# Side-chain swaps in a nanobody against a Streptomycetaceae secreted protein

The target is a secreted protein from Streptomycetaceae, possibly one domain of it: MRRTERTLAVTALTACALIGVATGPAAASGDVLLPHPGPEGLVWVEEWTGDGGVASGGAWEKLPTVLTVACEGGGDVRVTMSQESEVAAFTVDCPAGEAAVGSVTMDPGVVRSGSFVIGVDASADTIRWALTVTQPES

The starting nanobody, numbered sequentially along the chain: EVQLVESGGGLVQPGGSLTLSCAASGFTLSGYLNAWYRQAPGKKRELVAYILSNGKTNYMKSVKGRFTISRDNAKNSVYLQMNSLRAEDTAVYYCAAFDFSEPEDYWGQGTLVTVSS

Folding the sequences together gives this model.
């Protein structure tokens, strides 16, 4: 389904060794910290450095919500998700030599239907990160 | 007809101030998450400040302490007061509103702010 097709597309691109060049779009170069979450993803911040944030709408309270952050560059990022109040917060350690990934899965009802804001507070302005928000259907 | 219209952009010297306005028609702004974004030439559109339906505000670190977002419910408008302006604040500023119930968002056409000597 299109909802998570971005993750599957990354897998399919990896399986598509058509040219023998290991530079496929999703698996290429290591520049991509998180793949596109697919058509049902609510948010994709492909790459940012330092502090940032993103506002989005379209959350539906009957679905679970997965917030995923990847980062690198030495330090950490503190990630928050807010509606009228903070509904999630977590920290991801960001190694200097490789990307790390952290995520939180929120049960249906934790994120109410409507809009939300994700904030990312980086411990250093050199930390590179990516972020997705998805609401997978079972 | 749903519409967001920004105004108040212009040319200003470093250290100066400017107030941007965003007037909504066809819907009630206070029922939405309202945000200001900006896009400098050759850069990605970035979040600057936001105000929640309950009135809580927040700011990107680069503008915190210099910019203030506010909303006037009687005028169905949101504002961005920009003080201590710097050259890096030069951008097209966009007003946005994010719906509670649908993956639909509303954007204005933008207003240009140029900070230059």
């Amino acid at each position: 389904m299109r909802r998570t097709e971005r993750t599957l597309a990354v897998t399919a691109l990896t399986a598509c060794a058509l040219i023998g060049v290991a530079t496929g779009p999703a698996a290429a170069s290591g520049d991509v910290l998180l793949p596109h979450p697919g058509p049902e993803g609510l948010v994709w911040v492909e790459e940012w450095t330092g502090d940032g944030g993103v506002a989005s709408g379209g959350a539906w309270e009957k679905l679970p919500t997965v917030l995923t952050v990847a980062c690198e560059g030495g330090g950490d990022v503190r990630v928050t998700m807010s509606q009228e109040s903070e509904v999630a917060a977590f920290t991801v350690d960001c190694p200097a030599g490789e990307a790390a990934v952290g995520s939180v899965t929120m049960d249906p009802g934790v994120v109410r239907s409507g809009s939300f804001v994700i904030g990312v507070d980086a411990s250093a302005d050199t930390i590179r990160w990516a972020l997705t928000v998805t609401q997978p259907e079972s | 007809e749903v519409q967001l219209v920004e105004s108040g952009g212009g040319l200003v010297q470093p250290g100066g101030s400017l107030t941007l306005s965003c007037a909504a028609s066809g819907f009630t702004l206070s029922g939405y998450l309202n945000a200001w974004y900006r896009q400098a030439p050759g850069k990605k559109r970035e979040l600057v400040a936001y105000i929640l339906s309950n009135g809580k505000t927040n700011y990107m670190k680069s503008v915190k302490g210099r910019f203030t977002i506010s909303r006037d419910n009687a005028k169905n408008s949101v504002y961005l007061q920009m003080n201590s302006l710097r050259a890096e604040d030069t951008a097209v500023y966009y007003c946005a509103a994010f719906d509670f119930s649908e993956p639909e968002d509303y954007w204005g056409q933008g207003t240009l702010v140029t900070v230059s000597s």

All structures and binding outcomes described here come from computation, and none has been measured.

## CDR2 and the start of CDR3

The first mutant, p.Leu52His/p.Ser53Lys, changes two binder CDR2 residues: Leu52 grazes target Gln83, Glu84 and Val117, and Ser53 grazes Glu84. It ranks far worse than the starting design, which remains the current lead. No reliable binding pose emerges, and such faint original contacts do not explain so large a loss.

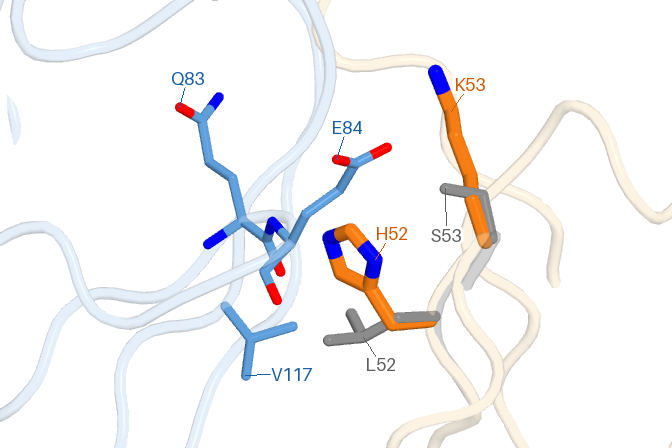
The p.Leu52His/p.Ser53Lys mutant is overlaid on the earlier pose near target Gln83, Glu84 and Val117, with old side chains gray, new ones orange and target residues blue. In every panel, a dashed line is a polar contact in that particular model; the text goes by what most predictions agree on, which may be fewer bonds.

In p.Tyr50Met/p.Phe98Glu, the binder gives up the ring that rests on target Val117 and the CDR3 ring that covers target Ala55 and Ser56. The result is a large predicted loss. The complex cannot be modelled with confidence. Burying a carboxylate against uncharged strand residues is probably costly, although either swap could be responsible.

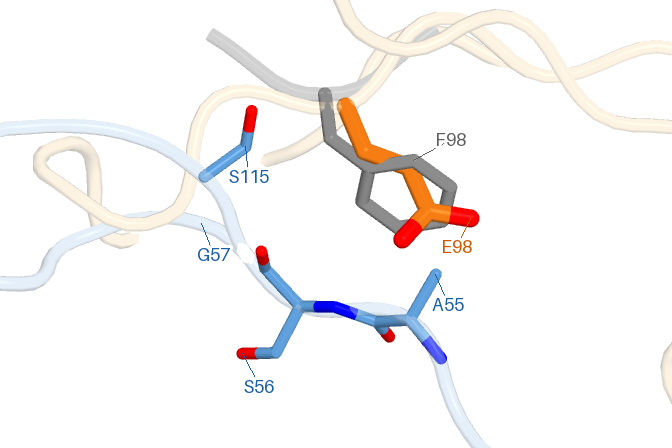
The p.Phe98Glu swap is overlaid on the earlier pose beside target Ala55, Ser56, Gly57 and Ser115.

Binder Asn54, which brushes target Glu84, changes alone in p.Asn54His. This swap is predicted to impair binding. The mutant has no dependable pose; an imidazole may fit this loop less well than the smaller amide.

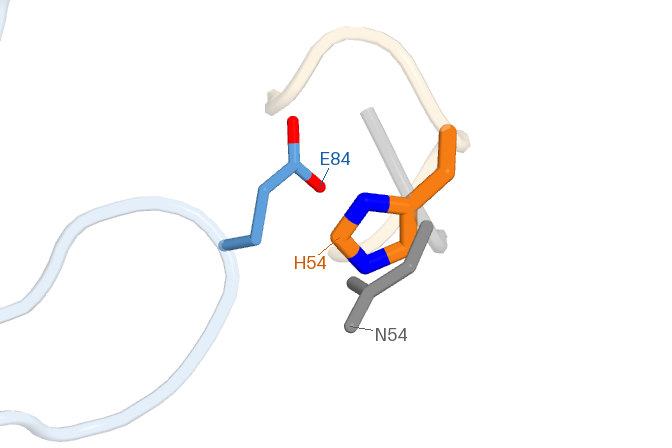
The p.Asn54His swap appears beside target Glu84.

## CDR3 and CDR1

The mutant p.Asp99Asn/p.Glu102His removes two acidic groups from CDR3. Asp99 lightly touches target Gly57, Gly114 and Ser115, while Glu102 just reaches target Gly58. The pair ranks far worse. With no credible pose to inspect, neither the cause nor the share of each swap is clear.

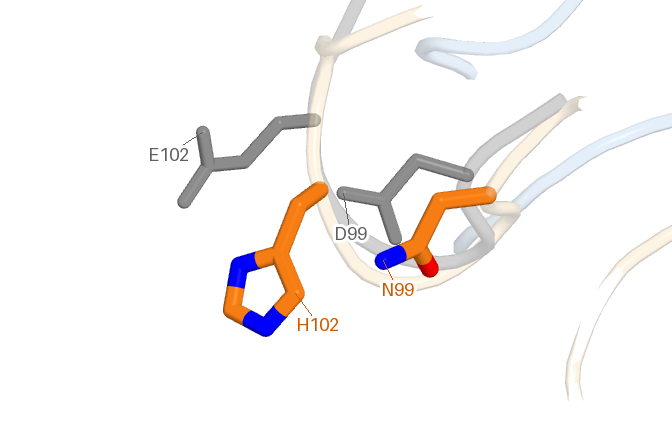
The p.Asp99Asn/p.Glu102His mutant is overlaid on the earlier pose.

In CDR1, p.Leu33Lys replaces a leucine that sits against target Ser115, Phe116 and Val117. It is predicted to diminish binding sharply. The nanobody no longer has a well-defined placement, probably because a charged amine is poorly accommodated on this largely nonpolar stretch of strand.

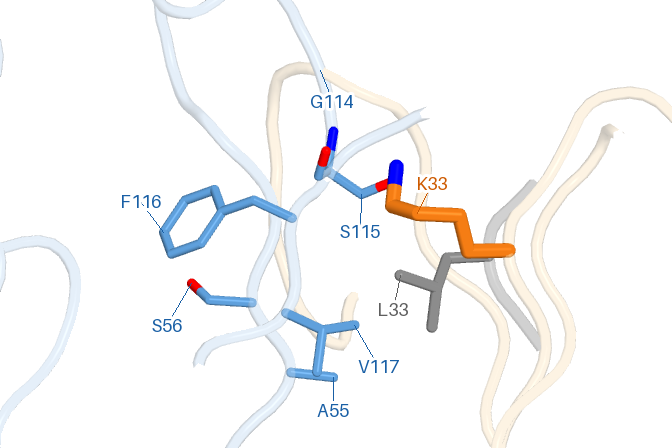
The p.Leu33Lys swap is overlaid on the earlier pose near target Ser115, Phe116 and Val117.

The swap p.Phe100Arg alters a CDR3 residue whose backbone hydrogen-bonds to that of target Gly114. The mutant ranks better and becomes the current lead. The pose shifts, and Arg100 lies against Gly114. Binder Leu52 and Asn54 close in on target Glu84, while binder Pro103 leaves target Gly58. The gain may owe as much to this repositioning of CDR2 as to the arginine's own contact.

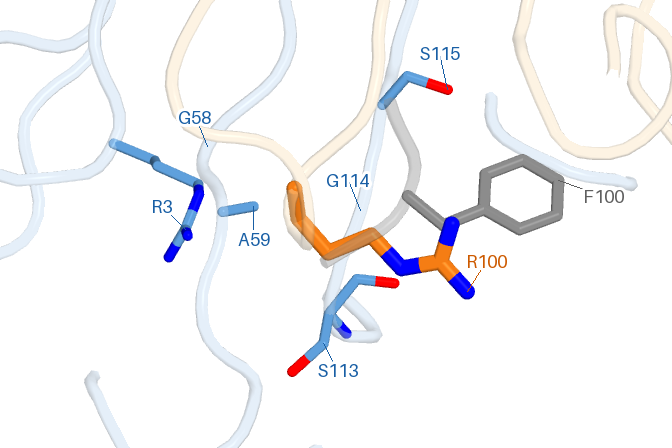
The p.Phe100Arg swap is shown with target Arg3, Gly58, Ala59 and Ser113 to Ser115.

Next door, p.Ser101Ala removes the hydroxyl from a binder serine with no steady target contact. Predicted binding is essentially unchanged, and the swap is not kept. Ala101 only skims target Gly114, which suggests that neither side chain contributes much here.

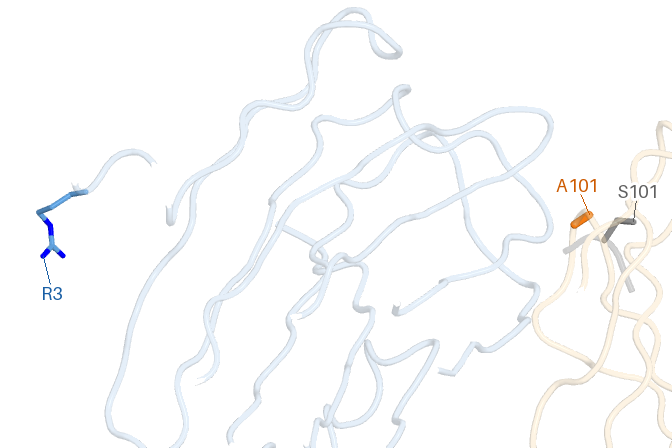
The p.Ser101Ala swap appears with target Arg3.

## The Val117 strand, the Glu84 loop and the facing CDRs

With p.Tyr50Arg, a charged side chain replaces the CDR2 ring lying on target Val117. A large predicted loss follows. No trustworthy pose is found, and the likely reason is that valine offers a guanidinium group nothing to compensate for the water it must shed.

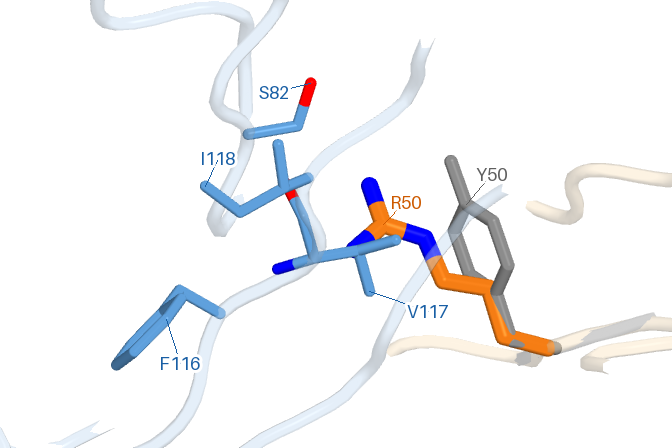
The p.Tyr50Arg swap is overlaid on the earlier pose near target Ser82, Phe116, Val117 and Ile118.

The mutant p.Asn54Asp/p.Arg100Phe changes the binder residues that lean on target Glu84 and Gly114, respectively. It ranks far worse than the current lead. In a shifted pose, Asp54 brings its negative charge close to Glu84, Phe100 only grazes target Ser113 and Gly114, and binder Lys61 loses a salt bridge to target Asp121. Restoring phenylalanine undoes the earlier gain, and repulsion between the carboxylates plausibly deepens the loss.

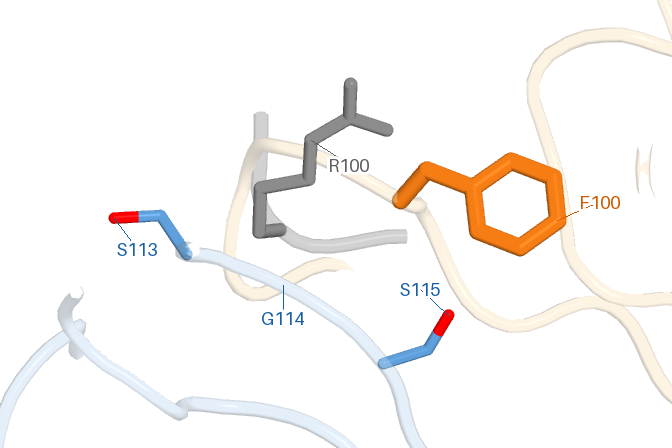
The p.Arg100Phe swap is shown near target Ser113, Gly114 and Ser115, with the old binder overlaid on the new pose.

In p.Asp99Gly/p.Ser101Ala, the binder loses an aspartate that brushes target Gly57, Gly58 and Ser115, along with the serine that has no stable partner. The pair is predicted to improve binding, and both swaps join Arg100 in the current lead. The pose moves, and Gly99 forms a main-chain hydrogen bond with the backbone of Ser115, although binder Lys56 loses its bond to the backbone of target Glu84. Because Ala101 alone makes little difference, glycine is the likelier cause, perhaps by letting the loop approach the strand more closely.

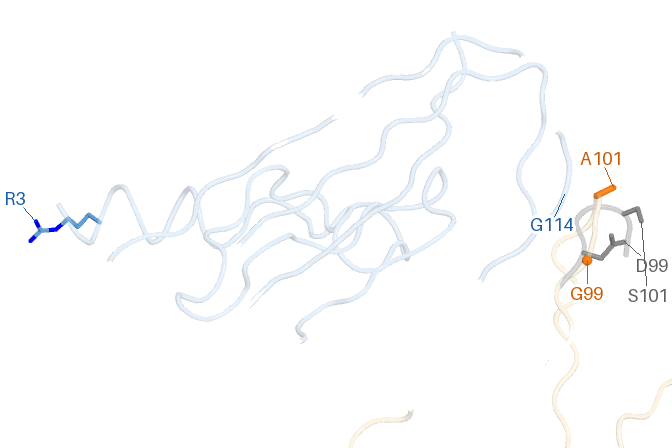
The p.Asp99Gly/p.Ser101Ala swaps are shown with target Arg3 and Gly114.

The mutant p.Tyr50Phe/p.Gly99Tyr removes the hydroxyl from the ring on target Val117 and enlarges the glycine bonded to target Ser115. It is predicted to impair binding severely. Phe50 keeps the Val117 contact, whereas Tyr99 loses the backbone bond and makes only glancing contact with target Gly57, Gly58, Gly114 and Ser115. This points to bulk at position 99, though the two swaps are not tested separately.

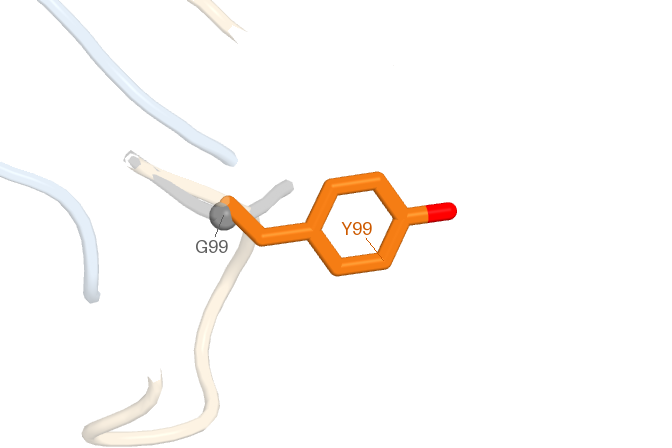
The p.Gly99Tyr swap is seen in close-up.

In the current lead, binder Asn54 rests on target Glu84 and hydrogen-bonds to its side chain and backbone, while binder Phe98 covers target Ala55 and Ser56. Changing both, p.Asn54Leu/p.Phe98Pro ranks far worse. The new residues touch the same partners in a shifted pose, but Leu54 makes no hydrogen bonds. Binder Gly99 also loses its bond to target Ser115, while binder Leu33 gains a backbone bond there. The missing amide, a proline-constrained CDR3 or both could account for the loss.

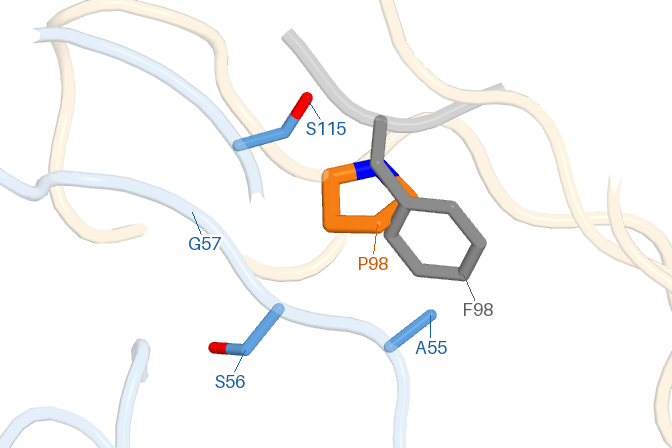
The p.Phe98Pro swap appears beside target Ala55, Ser56, Gly57 and Ser115.

The swap p.Ser53Asn lengthens a CDR2 side chain that now hydrogen-bonds to target Glu84. The mutant ranks about level with the current lead and is set aside. Asn53 retains only a faint contact with Glu84, while binder Phe98 gains a backbone hydrogen bond to target Ser115. Either the serine's bond matters little or the new one offsets its loss.

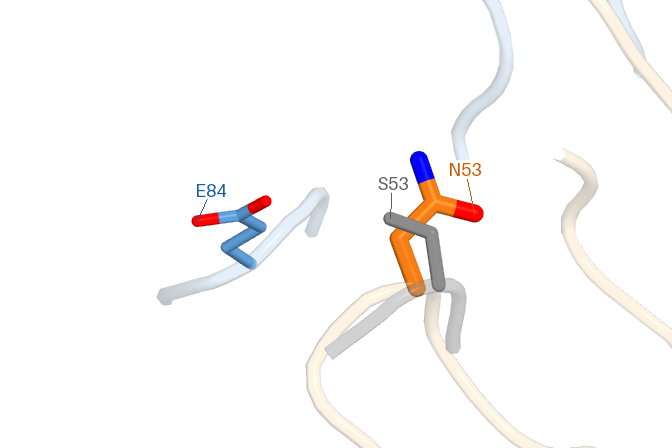
The p.Ser53Asn swap is shown next to target Glu84.

## The Ala55 and Ser115 strands and adjoining loops

In p.Phe98Val, a small branched side chain replaces the binder ring on target Ala55 and Ser56. The outcome is a predicted loss. Val98 still meets both residues and adds target Ser115, but binder Leu33 loses contact with target Phe116, and binder Gly99 loses its backbone bond to Ser115. The larger ring may therefore help hold its neighbours in position.

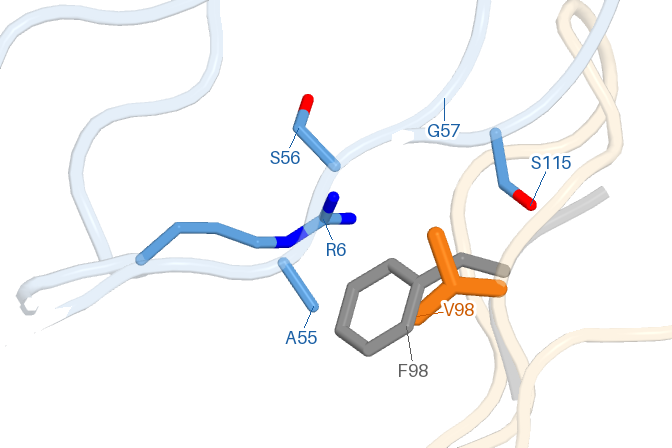
The p.Phe98Val swap is shown with target Arg6, Ala55, Ser56, Gly57 and Ser115.

The mutant p.Leu33Ser/p.Tyr50Met alters two binder residues on one target strand: Leu33 spans Ser115 to Val117, and Tyr50 meets Val117. It is predicted to diminish binding greatly. No convincing pose remains. Thinner nonpolar cover over Val117 is a reasonable explanation, but neither swap can be singled out.

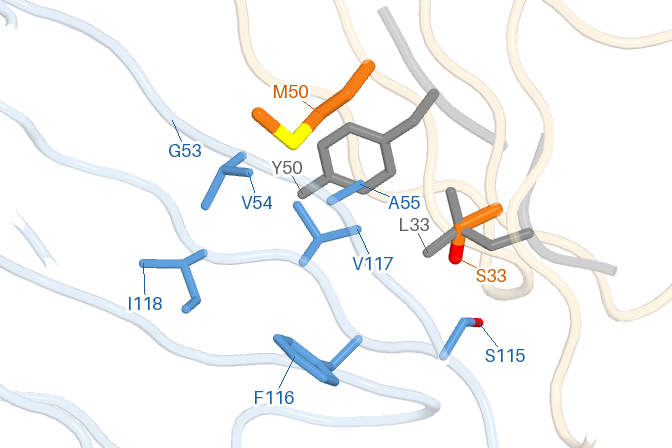
The p.Leu33Ser/p.Tyr50Met swaps appear with target Gly53 to Ala55 and Ser115 to Ile118.

In p.Tyr50Ile/p.Arg100Ser, the residues replaced are the tyrosine on target Val117 and the arginine, whose backbone now bonds to that of target Gly114. The ranking hardly moves, and the current lead stands. Ile50 takes over the Val117 contact, while Ser100 merely skims target Gly58 and Gly114. Binder Gly99 moves its backbone bond from target Ser115 to Gly58, and binder Leu33 slips off Val117. Binder Lys56 and Phe98 gain hydrogen bonds to target Glu84 and Ser115, respectively. These changes may cancel out, and an aliphatic residue appears acceptable at position 50, at least in this pairing.

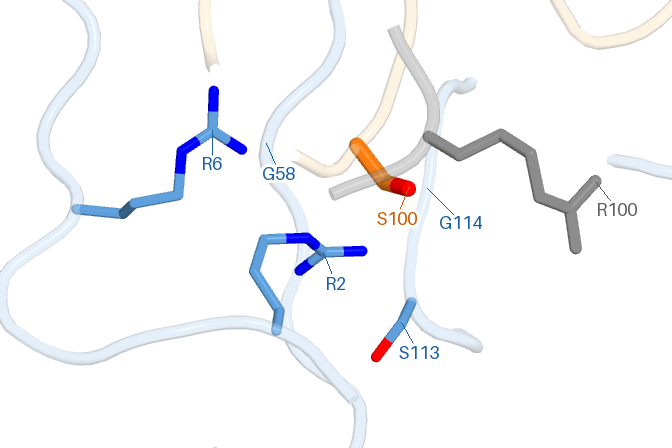
The p.Arg100Ser swap is shown near target Gly58, Ser113 and Gly114, with the old binder overlaid on the new pose.

The single swap p.Arg100Phe replaces the same arginine, backbone-bonded to target Gly114, with the starting residue. It yields a predicted gain and is kept. Phe100 nestles against target Ala59, Trp60, Ser113 and Gly114. Binder Gly99 trades its backbone bond with target Ser115 for one with target Gly58, which binder Glu104 also now contacts. The ring lacks this packing when flanked by Asp99 and Ser101, so the altered loop probably allows it to reach Ala59 and Trp60.

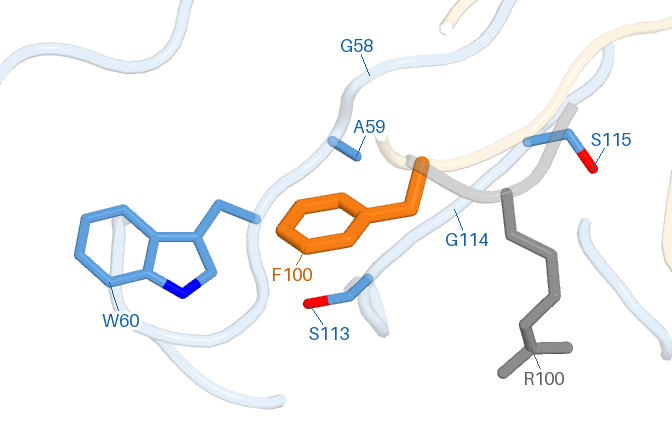
The p.Arg100Phe swap is shown with target Gly58 to Trp60 and Ser113 to Ser115.

## The whole interface

This last mutant is the best design overall: EVQLVESGGGLVQPGGSLTLSCAASGFTLSGYLNAWYRQAPGKKRELVAYILSNGKTNYMKSVKGRFTISRDNAKNSVYLQMNSLRAEDTAVYYCAAFGFAEPEDYWGQGTLVTVSS

It differs from the start only by p.Asp99Gly/p.Ser101Ala, yet it ranks far better, and its interface is predicted with confidence.

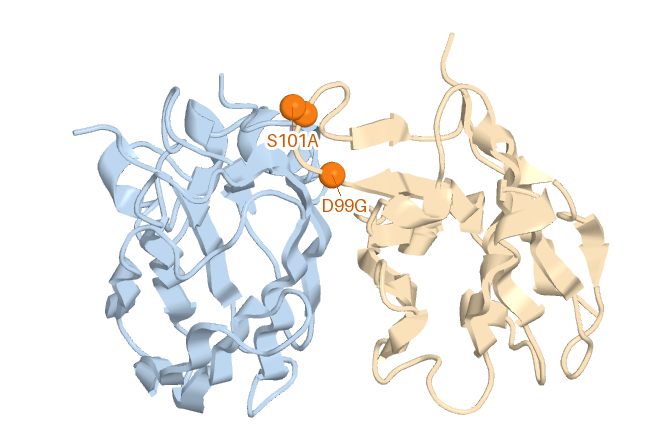
The final complex shows the target in pale blue and the binder in pale orange, with side chains that differ from the start as orange spheres.

The predictions favor a binder that lays nonpolar side chains on the target's strands: Leu33 on Ser115 to Val117, Tyr50 or possibly isoleucine on Val117, and the full ring of Phe98 on Ala55 and Ser56. At target Glu84 they favor binder Asn54, a small neutral side chain able to donate hydrogen bonds.

The nanobody framework supplies further modelled contacts, although no swap tests them. Its Tyr37 and Lys44 bond to the backbones of target Ala55 and Glu47, respectively. Its Lys44 and Glu46 lie against target Trp48, its Leu47 covers target Gly53 and Val54, and its Lys61 forms a salt bridge with target Asp51.

In CDR3, the favored arrangement has Gly99 bonding to the target backbone, Phe100 reaching target Ala59 and Trp60, and Glu104 pairing with target Arg6. The preference at position 100 depends on its neighbours: arginine ranks better between Asp99 and Ser101, and phenylalanine between Gly99 and Ala101. The predictions disfavor positive charge at binder positions 33 and 50, histidine at 54 and valine at 98. Less certainly, because the evidence comes from paired swaps, they also argue against bulk at 99, acid or leucine at 54, and acid or proline at 98.